The binder covered a largely hydrophobic stretch of a phosphatase from Coriobacteriia, running from the helix near the target's C-terminus across to neighbouring loops, with a few charged and polar side chains along the way.

Target sequence: MTKLIDYLAEPETAVVFDIDGVLCVYEFGDLSHSACPDDDWESYVVNQRPYDSALPVPVLQRFIQEKGPDRVFACSVAEDYEASGKLAFVTRHYGIPADHVRLVSSKPEKRAFLEELRDGLGLPEQRVALVEDTVKTLDALSDGSAFTTVHVTSFFA

Starting 63-residue minibinder: MDEVKGRIEYDEETGLYYLVIEIGDDRYEIYFDPEKKTYYMKYDGKKGRISKEWALRLILAYQ

Modelled complex:
Amino acid sequence: MTKLIDYLAEPETAVVFDIDGVLCVYEFGDLSHSACPDDDWESYVVNQRPYDSALPVPVLQRFIQEKGPDRVFACSVAEDYEASGKLAFVTRHYGIPADHVRLVSSKPEKRAFLEELRDGLGLPEQRVALVEDTVKTLDALSDGSAFTTVHVTSFFA
Amino acid sequence: MDEVKGRIEYDEETGLYYLVIEIGDDRYEIYFDPEKKTYYMKYDGKKGRISKEWALRLILAYQ
């Protein structure tokens, strides 16, 4: 495990995980996000409930279990109809408290959440980390801030 | 945290290379399905789709 993962594991470091593509593997078990056209996505989520069968990631489960819930958060772009499924998924599989989960309308709003954590916990920006699966999102956050940016694949290498 | 070990292996049955990552007792296999044109991660007898960026970053890290 790298020095980066050790840093994230330190008790004072706050770690914010994305859900889709990070805490939640895409194919949703036997269901497929890619099998549903975008214009049917709401009906699919409401009726088929893909987050009920979604897969957690074991290395992340162990990391979060060892770190404990106090400084672990999730932040996801989500529509209103996705909210209950995503919340249930992360609380069930990772033990992330419901009040540690922030659902936002767009990726730039994730920066505002990290800023809230920085201020609320009294941390320097480097002690607030975002774990994502999209380099573009991480690069946008790094521009103009000192927040720690982590691609999820760092947990595998 | 457990040590992370990775290696690229060849599957003679499919004729494709795939990535094996071992973390403690967990074994992850990252592979491409040419019929679905999709990358998967397999663990604990189950598989889940991962993005191309996910797969390629891991593959490049261990080649």

Nothing was measured in a lab: every structure was computed, and every effect was judged from the predicted interface. Each step modified the template, meaning the best design so far.

## Step 1: E3R

With E3R, predicted binding stayed put. Neither glutamate nor arginine at this binder loop position made steady target contact. A touch between the two chains' first methionines disappeared at no apparent cost, and the template was unchanged.

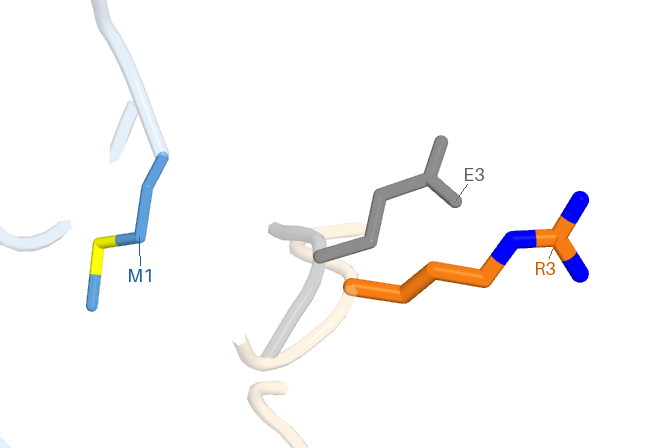
E3R near target Met1, with the old side chain gray, the new one orange and target residues blue. Throughout, dashed lines are the polar contacts of just the one model drawn; the text goes by what most predictions agree on, which may be fewer bonds.

## Step 2: E53K

Carrying E53K, the modelled complex appeared far less stable. Glu53, in the binder's helix, had packed against target Val135 and hydrogen-bonded to its backbone. Lysine kept neither contact, plausibly because it cannot accept a hydrogen bond. Glutamate stayed.

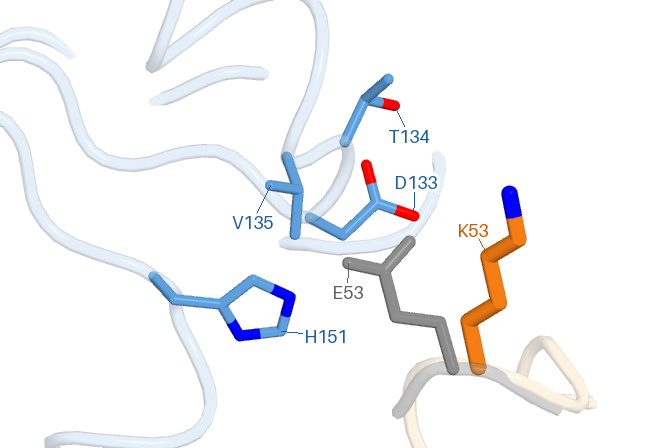
E53K beside target Asp133, Val135 and His151.

## Step 3: K47E

The K47E variant matched the template in predicted affinity and was not adopted. Lysine on the binder's fifth strand grazed target Leu55; glutamate also brushed Tyr26, Glu27 and Phe28. Such glancing contacts seemed indifferent to charge.

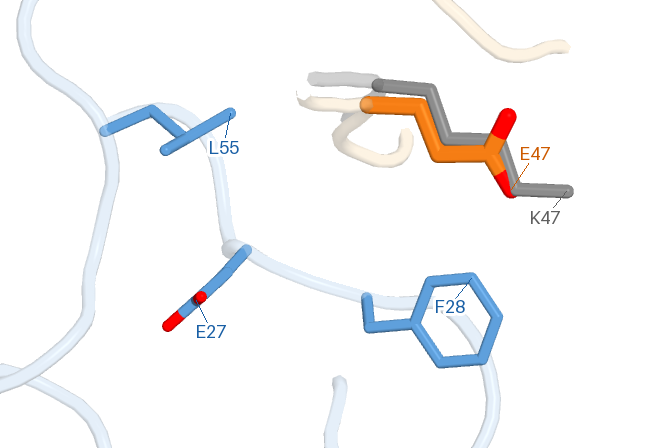
K47E near target Glu27, Phe28 and Leu55.

## Step 4: I50F

I50F was predicted to weaken binding sharply and was discarded. The binder's loop residue Ile50 had no steady target contact, yet phenylalanine left the complex without a reliable pose. The contacts do not explain this; perhaps the ring disturbed the binder's own packing.

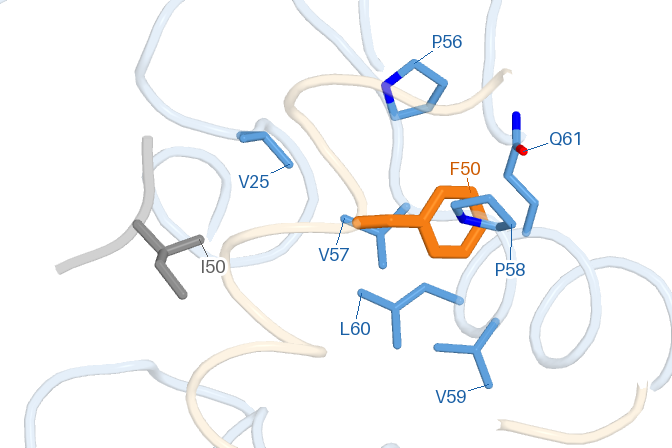
I50F laid onto the template's pose, with target Val25 and Pro56 to Gln61.

## Step 5: I23Y

With I23Y, expected binding went down. On the binder's second strand, isoleucine had packed against target Val59 and Phe156, while tyrosine reached only Val59. Binder Trp54 also lost its hydrogen bond to target Gly21, and binder Tyr62 left target Ala157. The compact aliphatic side chain apparently fitted better, and it remained.

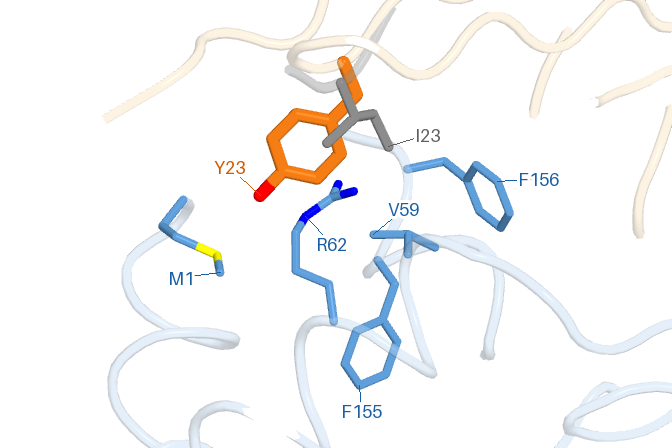
I23Y among target Val59, Arg62 and Phe156.

## Step 6: S51D

Carrying S51D, the modelled complex appeared about as stable as before. The binder's loop serine had only skimmed target Asp133, and aspartate made no lasting contact, so little was at stake. The template kept serine.

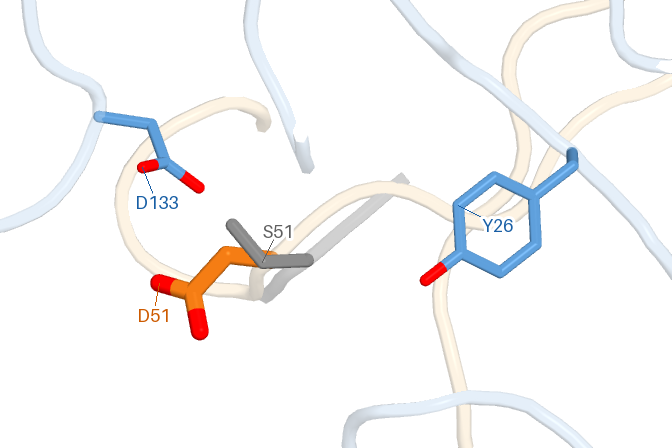
S51D near target Tyr26 and Asp133.

## Step 7: Y40L and G48K

The variant with Y40L and G48K fell far below the template in predicted affinity and was dropped. On adjacent binder strands, Tyr40 had rested on target Glu27, and Gly48 had lain just against Val25, Glu27 and Leu55. No trustworthy pose emerged. Losing the ring or crowding the glycine's position could have been responsible.

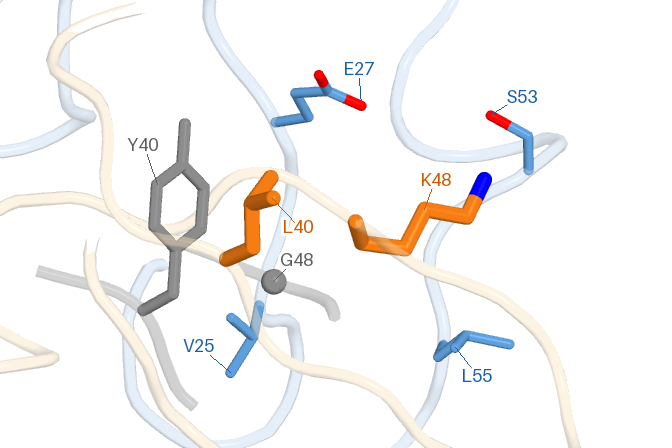
Y40L and G48K with target Val25, Glu27 and Leu55.

## Step 8: K36R and Y62H

Together, K36R and Y62H strengthened predicted binding and gave a new template. Binder loop position 36 made no steady contact either way. In the helix, histidine kept tyrosine's hydrogen bond to the target's Phe156 backbone but gave up packing on Ala157. Binder Arg57 lost hydrogen bonds to target His151 and Thr153, and the methionine contact went too. These losses do not explain the gain, and neither substitution can be credited alone.

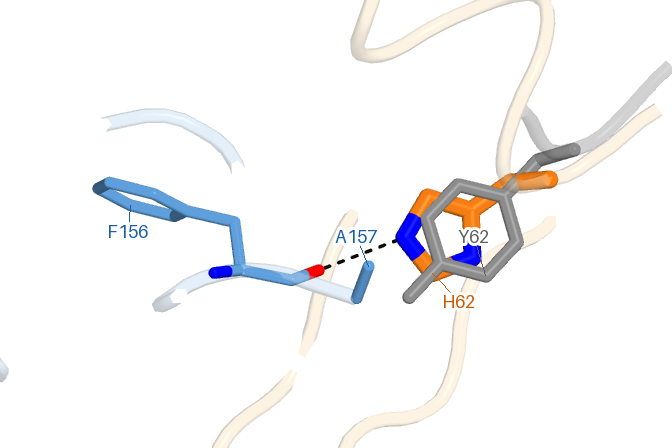
Y62H beside target Phe156 and Ala157.

## Step 9: M41R and Y43W

With M41R and Y43W, computed binding dropped steeply, and the pair was rejected. On the binder's fourth strand, Met41 had packed on target Phe156, while Tyr43 covered Leu55 and Pro58 and hydrogen-bonded to the Pro56 backbone. The variant had no dependable pose. Either a charge on this hydrophobic patch or a bulkier ring lacking the hydroxyl could have been the cause.

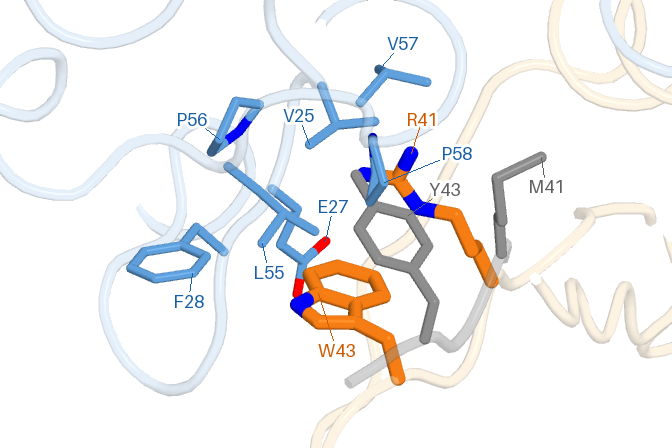
M41R and Y43W laid onto the template's pose, with target Leu55, Pro56 and Pro58.

## Step 10: R36E and E53D

Carrying R36E and E53D, the modelled complex appeared as stable as the template, which was retained. Binder position 36 still had no steady contact. At 53, the shorter aspartate traded packing on target Val135 for a hydrogen bond to His151, suggesting that either acid could find a partner here.

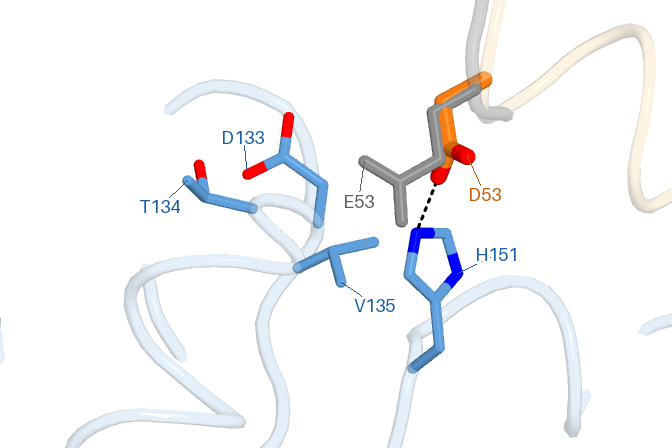
E53D between target Val135 and His151.

## Step 11: P34L

The P34L variant rose in predicted affinity and became the template. Neither residue at this binder loop position touched the target steadily. However, binder Tyr40 and Lys47 now packed on target Phe28, and Lys47 formed a backbone-to-backbone hydrogen bond with it. Removing the rigid proline may have let the nearby strands settle against that target loop.

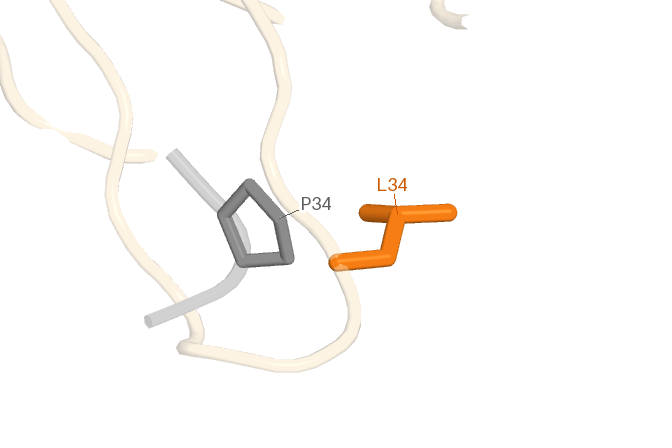
P34L with the old binder laid onto the new pose, and no target residue close enough to draw.

## Step 12: G48A and R49K

G48A with R49K weakened predicted binding, so neither was kept. On the binder's fifth strand, alanine packed on target Val25, which glycine had only grazed. Lysine preserved arginine's backbone hydrogen bond to Tyr26 and packing on Phe28. Farther away, binder Ile21 lost target Phe156, hinting that the binder had shifted.

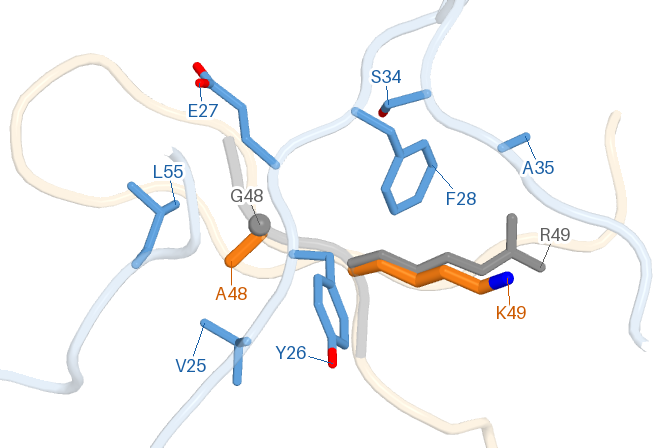
G48A and R49K along target Val25 to Phe28.

## Step 13: G48F and R57I

With G48F and R57I, expected binding went far down, and the template stood. Phenylalanine packed on target Val25, Glu27 and Leu55, and binder Met1 reached target Phe63, but binder Tyr43 lost Leu55. In the helix, isoleucine still packed on target His151 and Thr153, without the hydrogen bond to His151 that Arg57 made in this template. The added packing seemingly could not offset the losses.

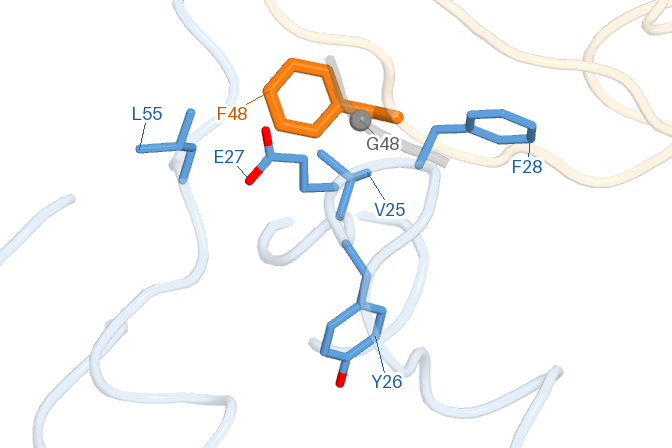
G48F against target Val25, Glu27 and Leu55.

## Step 14: E53K

Carrying E53K, the newer template also appeared far less stable in the modelled complex. Lysine again lost target Val135, and binder Lys47 stopped packing on target Phe28. Since aspartate had been tolerated, charge probably mattered more than length. Glutamate was retained.

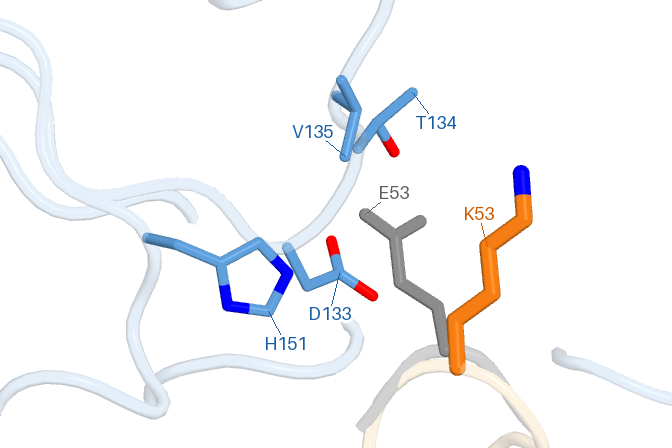
E53K near target Thr134, Val135 and His151.

## Step 15: Y43F and R49K

The variant with Y43F and R49K had much lower predicted affinity and was set aside. Without the hydroxyl, binder residue 43 lost its hydrogen bond to target Pro56 and its packing on Leu55, keeping only Pro58. Lys49 held the backbone bond to target Tyr26 but moved from Phe28 to Ser32. Binder Tyr40 and Lys47 also let go of Phe28. Either substitution could have contributed.

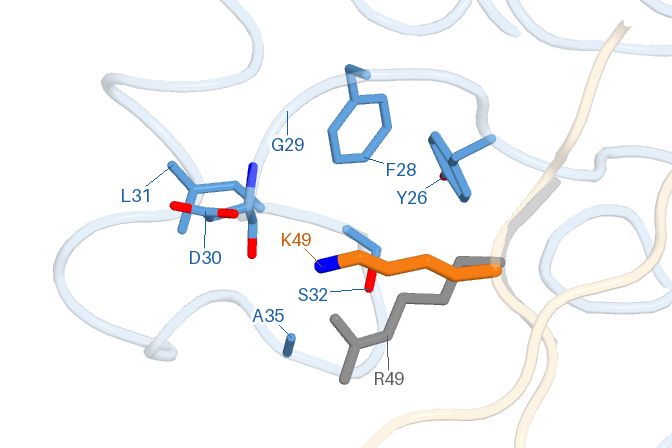
R49K near target Tyr26, Phe28 and Ser32.

## Step 16: W54Y and L60E

W54Y and L60E, both in the binder's helix, left predicted binding about as it was and were not adopted. Tyrosine kept tryptophan's packing on target Val152 and Thr153 and added Asp133, but lost Phe156 and the Gly21 backbone hydrogen bond. Position 60 had no steady contact either way. Binder Tyr40 and Lys47 released target Phe28, while binder Glu53 gained a hydrogen bond to target His151, perhaps compensating in part.

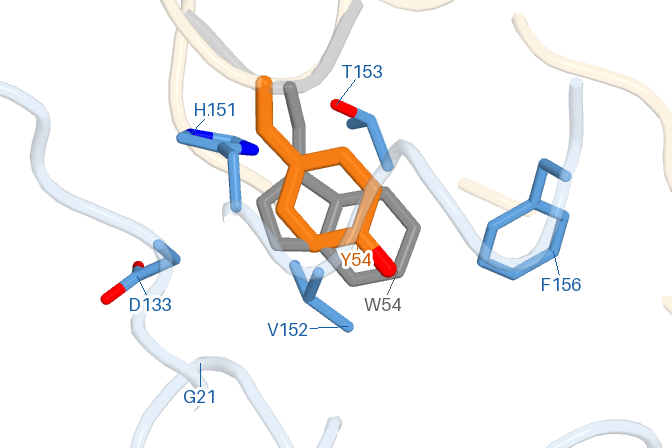
W54Y among target Gly21, Asp133, Val152, Thr153 and Phe156.

## What the target wants

The best design came from step 11 and carried P34L, K36R and Y62H. Its interface was modelled confidently, with predicted binding far better than at the start.

Final sequence: MDEVKGRIEYDEETGLYYLVIEIGDDRYEIYFDLERKTYYMKYDGKKGRISKEWALRLILAHQ

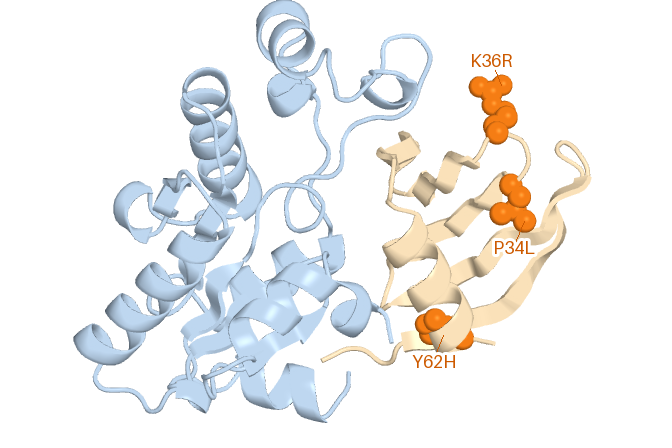
The final complex, with the target pale blue, the binder pale orange and side chains differing from the start as orange spheres.

The predictions favor hydrophobic cover for target Phe156, supplied by binder Val4, Ile21, Ile23, Tyr28, Met41, Trp54 and Leu58. Position 23 preferred isoleucine to tyrosine, while 54 accepted another aromatic in a paired substitution. Around this core, they favor a tyrosine at 43 whose hydroxyl reaches the target's Pro56 backbone, and an acid at 53 near target Val135 and His151. Binder Arg57 hydrogen-bonded to target His151, and binder Asp26 formed a salt bridge with target Arg62, though that pair was never tested.

They also favor leucine over proline at binder position 34, which accompanied backbone pairing between the binder's fifth strand and target Phe28. The clearest things to avoid are lysine at 53 and phenylalanine at 50. Every variant replacing binder Tyr40, Met41, Tyr43, Gly48, Arg49 or Arg57 also fared worse, but those substitutions always came in pairs, so their individual effects remain uncertain.